Interviewer: What is the target?

Designer: A bacterial YdeI/OmpD-associated family protein, possibly just one domain of it.

Interviewer: And the site?

Designer: A surface of helices and loops mixing charged, polar and aromatic side chains. Everything here is in silico: the structures and the binding outcomes are a model's predictions, not measurements.

Interviewer: The target sequence is MYPPGLKMVELAKETGTWDALNEVDNLIIPEDLKIAFRDRPNSEVNFQAFPPSVRRGILEWIFNAKRPETRKKRIMETAELAKDNIRANQFR

The starting design, a 63-residue minibinder, is DPFFILLVFYTTLRKIVDAGVDDDDDSPAMAAFHDIKDKYGLEDPDLAALIFMRMYYFLKRNQ

The predicted pose of the binder on its target:
Amino acid sequence: MYPPGLKMVELAKETGTWDALNEVDNLIIPEDLKIAFRDRPNSEVNFQAFPPSVRRGILEWIFNAKRPETRKKRIMETAELAKDNIRANQFR
Amino acid sequence: DPFFILLVFYTTLRKIVDAGVDDDDDSPAMAAFHDIKDKYGLEDPDLAALIFMRMYYFLKRNQ
Repeated sequence: MYPPGLKMVELAKETGTWDALNEVDNLIIPEDLKIAFRDRPNSEVNFQAFPPSVRRGILEWIFNAKRPETRKKRIMETAELAKDNIRANQFR
Repeated sequence: DPFFILLVFYTTLRKIVDAGVDDDDDSPAMAAFHDIKDKYGLEDPDLAALIFMRMYYFLKRNQ
């Protein structure tokens, strides 16, 4: 018997998307976002209470920023709004 | 009909991506999603937003 998931991992690695998809799907909070939460009381607790689909959407929004200044803005917005129990990146 | 909504997502996003938008300017896609949500009334807007956004970023990466 062989592990069927290994083939899919190898294909995702060829496209260069595997690590980003794995982190988002597992709801992993990147280090720069963790730092932003530490500077804002209640922000991480509120973020973790958002539904999984909302958390995945926010994390994917942050990941897809191409410019570092855009990523920083999205992280700061996420943490600041989470402090007030508000969900960032609502495709409104 | 969920199949229809996915087609609306795709055709809308294809036009936006083909117009050659700034990679970090998601404003046209966000506005488009909001219009679709208002027009068709989505049962699970949080899930719909995630699907729309994943389709959007997929199309941008593969252009």

Does the Asp26Leu variant bind more tightly than this design?

Designer: No, less tightly, the model predicts. In the binder's second helix, Asp26 forms a salt bridge with the target's Arg74. Leucine only grazes that arginine and the target's Trp61, apparently offering nothing in return, and the binder's Met53 loses contact with target Gly57.

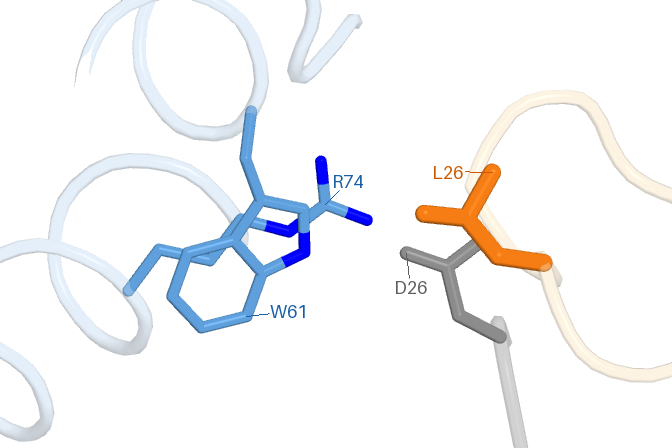
Asp26Leu near the target's Trp61 and Arg74, with the old side chain gray, the new one orange and target residues blue. These views use one predicted model apiece and draw its polar contacts as dashes; the text follows the consensus of the predictions, so the two can differ.

Interviewer: Would Phe33Leu help or hurt?

Designer: Hurt, badly, in the prediction. Phe33, in the same helix, rests against the target's Phe91. With leucine there is no reliable pose, so it is unclear whether the ring matters for that contact or for the binder's own packing.

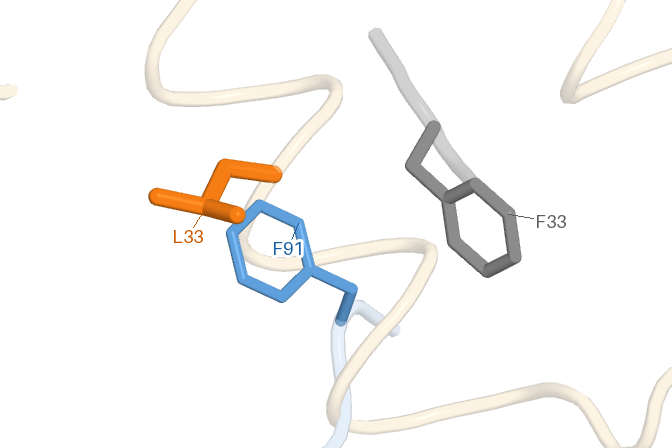
Phe33Leu, laid onto the earlier pose, beside the target's Phe91.

Interviewer: If Ala49Lys were built, would it beat the starting design?

Designer: Most likely, the model says. Ala49, in the third helix, hardly reaches the target's Phe91, whereas lysine hydrogen-bonds to the backbone of target Asn89. The pose shifts: the binder's His34 gains contact with Phe91, its Phe33 and Phe52 lose theirs, and its Leu50 leaves target Ser53. The new bond plausibly anchors this arrangement. This variant becomes the current lead.

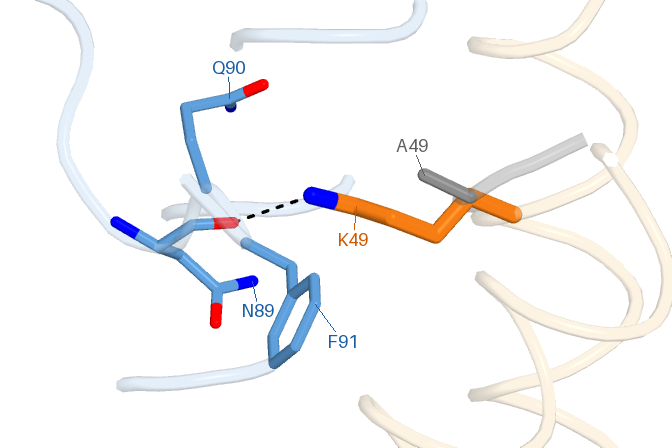
Ala49Lys beside the target's Asn89, Gln90 and Phe91.

Interviewer: If Met30Asn were the only difference from the current lead, would binding stay the same?

Designer: No, it is predicted to decrease. Met30, in the second helix, lies against the target's Gln90 and Phe91. The shorter asparagine merely brushes target Asn89, and the binder's His34 comes off Phe91. In this setting, packing seems to be lost without a polar bond to replace it.

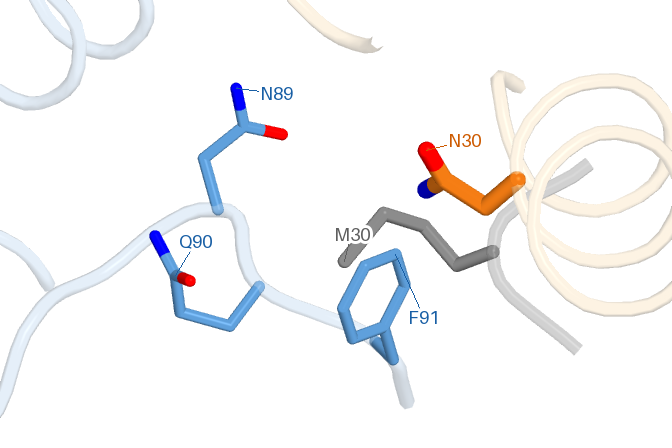
Met30Asn beside the target's Asn89, Gln90 and Phe91.

Interviewer: How does Tyr57Met rate: better, worse or equivalent?

Designer: A far worse binder, as computed. Tyr57, in the third helix, packs against the target's Glu60 and Asn64. Methionine yields no trustworthy pose; perhaps a flexible chain cannot replace the broad, rigid ring.

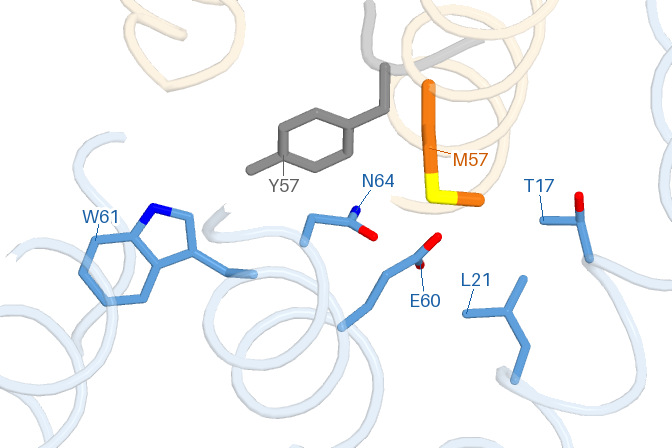
Tyr57Met with the target's Thr17, Leu21, Glu60, Trp61 and Asn64.

Interviewer: Is Tyr57Asn worth synthesizing for tighter binding?

Designer: No, it is expected to bind much worse. Asparagine still touches the target's Asn64 but loses Glu60, and a new hydrogen bond from the binder's Arg61 to the Asn64 backbone does not compensate. Both replacements suggest that the ring's shape matters.

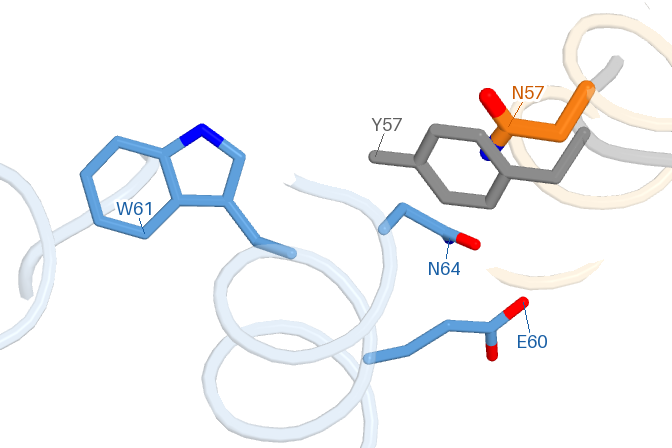
Tyr57Asn with the target's Glu60, Trp61 and Asn64.

Interviewer: Does Asp46Met bind more tightly than the current lead?

Designer: No, far less tightly, by prediction. Asp46, in the third helix, touches the target's Val54 and pairs with its Arg87. Methionine keeps the Val54 contact but cannot form the salt bridge. That probably explains the drop, despite new packing between binder Phe3 and target Leu6.

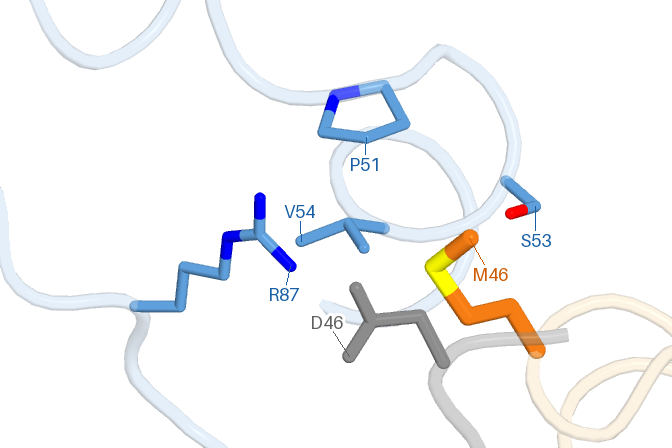
Asp46Met among the target's Pro51, Ser53, Val54 and Arg87.

Interviewer: Would Lys49Gln help or hurt?

Designer: Neither, really, in the model. Glutamine makes the same hydrogen bond to the target's Asn89 backbone, and the binder's Leu50 regains target Ser53. A long hydrogen-bond donor seems sufficient, charged or not. The current lead keeps lysine.

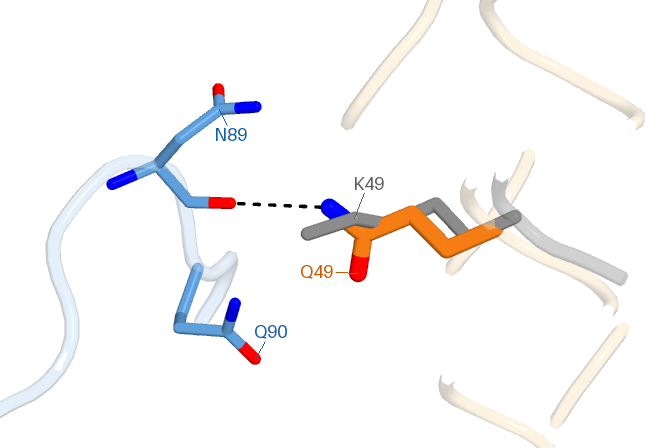
Lys49Gln beside the target's Asn89 and Gln90.

Interviewer: Suppose Arg54Val were made. Would it outdo the current lead?

Designer: Probably not; it is predicted to fall far short. Arg54, in the third helix, forms salt bridges with the target's Asp25 and Glu60. Valine has neither the reach nor the charge for that, and the model finds no convincing pose.

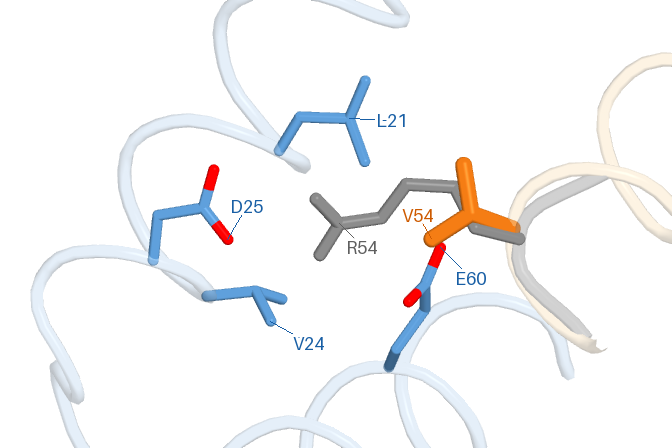
Arg54Val, laid onto the earlier pose, with the target's Leu21, Val24, Asp25 and Glu60.

Interviewer: With Lys49Gly as the only change, would binding hold steady?

Designer: No, computed binding falls. Glycine gives up the bond to the target's Asn89 and scarcely meets its Phe91. The pose shifts: the binder's Ala29 and Phe33 settle on Phe91, while its His34 leaves that ring and its Tyr57 leaves target Glu60. This fits the idea that a donor at position 49 holds the pose.

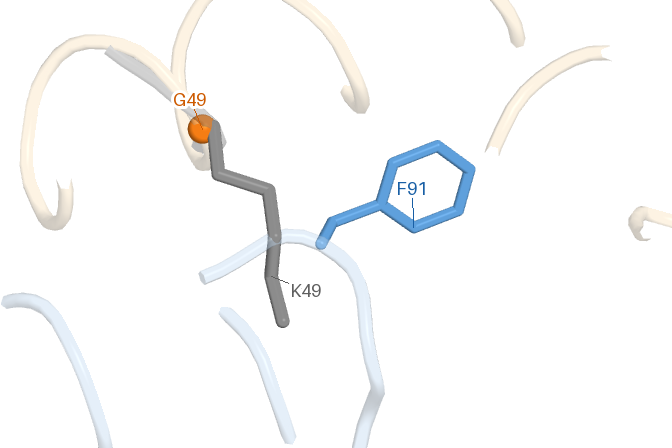
Lys49Gly near the target's Phe91, with the old binder laid onto the new pose.

Interviewer: And Asp22Phe: better, worse or equivalent?

Designer: Predicted to be much worse. Asp22 sits in an acidic binder loop and pairs with the target's Arg67. Phenylalanine leaves the pose uncertain, plausibly because a bulky, uncharged ring suits this basic patch poorly.

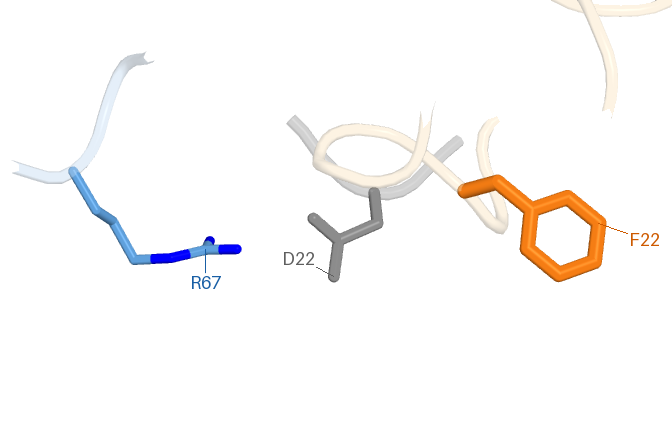
Asp22Phe, laid onto the earlier pose, near the target's Arg67.

Interviewer: If I want tighter binding, is Asp26Thr worth making?

Designer: Yes, likely worth it, as predicted binding improves. Threonine surrenders the salt bridge with the target's Arg74 and only skims that residue and Trp61, while the binder's Lys49 gains a hydrogen bond to target Gln90. The local contacts don't explain the gain. Since leucine lost the same bridge, a small polar side chain may simply fit better, though the backgrounds differ. This is now the current lead.

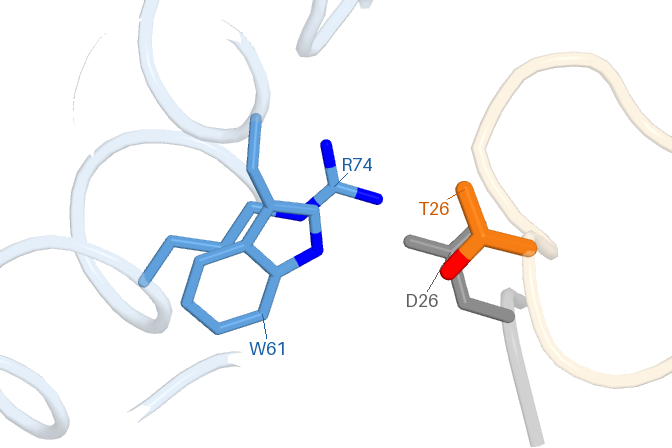
Asp26Thr near the target's Trp61 and Arg74.

Interviewer: On this background, does Met30Asn bind more tightly than the current lead?

Designer: Yes, more tightly, according to the model. Methionine's packing on the target's Phe91 goes, but asparagine now hydrogen-bonds to target Asn89 and keeps contact with Gln90. The binder's Thr26 packs against and hydrogen-bonds to target Trp61, although its Lys49 loses the Gln90 bond. The same substitution hurt alongside Asp26, so positions 26 and 30, a helical turn apart, appear to cooperate. The current lead takes on Asn30.

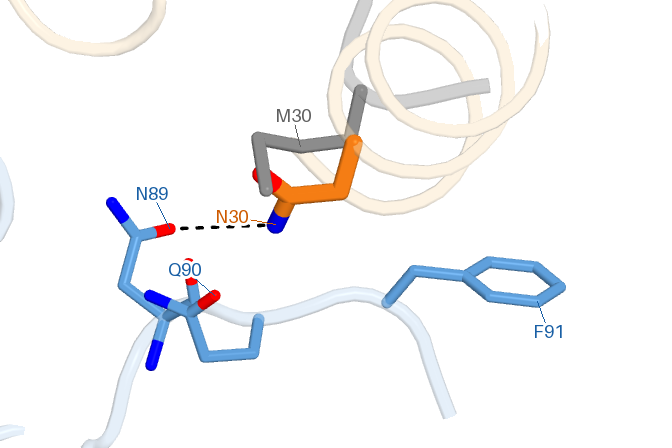
Met30Asn with the target's Asn89, Gln90 and Phe91.

Interviewer: Would Asp25Trp, in the binder's loop, help or hurt?

Designer: The prediction is that it hurts greatly. The binder's Asp25 makes only glancing contact with the target's Arg74, and tryptophan gives no dependable pose. The contacts don't account for that; its bulk or the lost charge might disturb the loop.

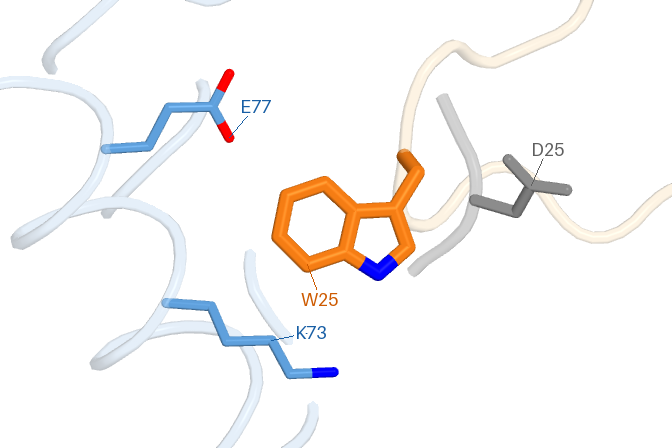
Asp25Trp, laid onto the earlier pose, near the target's Lys73 and Glu77.

Interviewer: If Arg54Met were built, would it beat the current lead?

Designer: Probably not; predicted binding is far weaker, again without a credible pose. Methionine has much of arginine's length but cannot form salt bridges with the target's Asp25 and Glu60. Together with valine, it points to charge as the requirement.

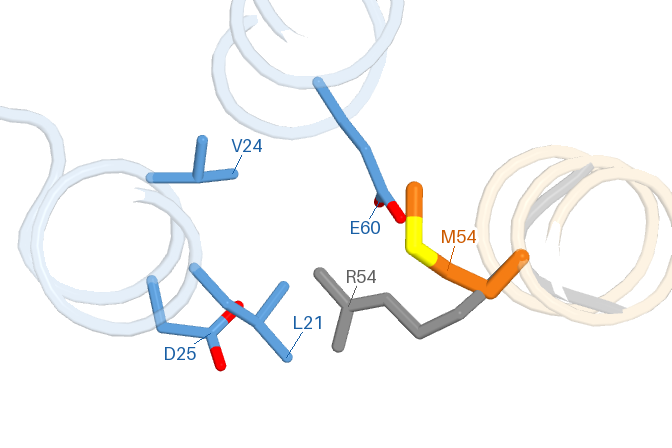
Arg54Met, laid onto the earlier pose, with the target's Leu21, Val24, Asp25 and Glu60.

Interviewer: Would Asn30Gly alone leave binding unchanged?

Designer: No, modelled binding drops sharply. Glycine loses the contacts with the target's Asn89 and Gln90 and only just reaches Phe91. The binder's Thr26 lets go of target Trp61, and its Ala31 leaves Phe91, though its Lys49 and Met53 now touch that ring. Glycine may also loosen the helix.

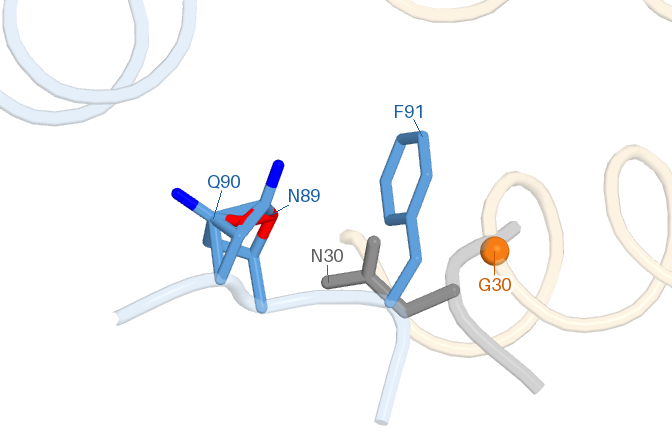
Asn30Gly beside the target's Asn89, Gln90 and Phe91.

Interviewer: Which design comes out best overall?

Designer: Asp26Thr/Met30Asn/Ala49Lys, predicted to bind far better than the starting design, with a confidently modelled interface.

Its sequence is DPFFILLVFYTTLRKIVDAGVDDDDTSPANAAFHDIKDKYGLEDPDLAKLIFMRMYYFLKRNQ

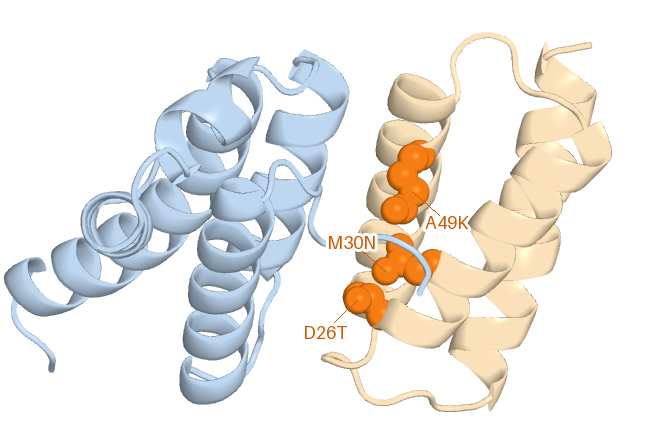
The final complex, with the target pale blue, the binder pale orange and side chains that differ from the start as orange spheres.

Interviewer: So what does this target want from a binder?

Designer: The predictions favor matched charges: binder Asp22 against target Arg67, binder Asp46 against target Arg87, and binder Arg54 between target Asp25 and Glu60. The binder's Asp24 also makes extensive contacts with the target's Lys66, Arg67 and Thr70, though no variant tests it.

They also favor a ring at binder position 57, over target Glu60 and Asn64, and a long donor, lysine or glutamine, at 49 for the target's Asn89 backbone. The binder's Thr26 and Asn30 do best as a pair, bonding to target Trp61 and Asn89, while its Ala31 and His34 cover target Phe91.

They count against hydrophobic replacements for the binder's charged interface residues, bulky aromatics in its acidic loop, and glycine at 30 or 49. Phe33 is safest kept, though its one test precedes the shift that takes it off the target's Phe91.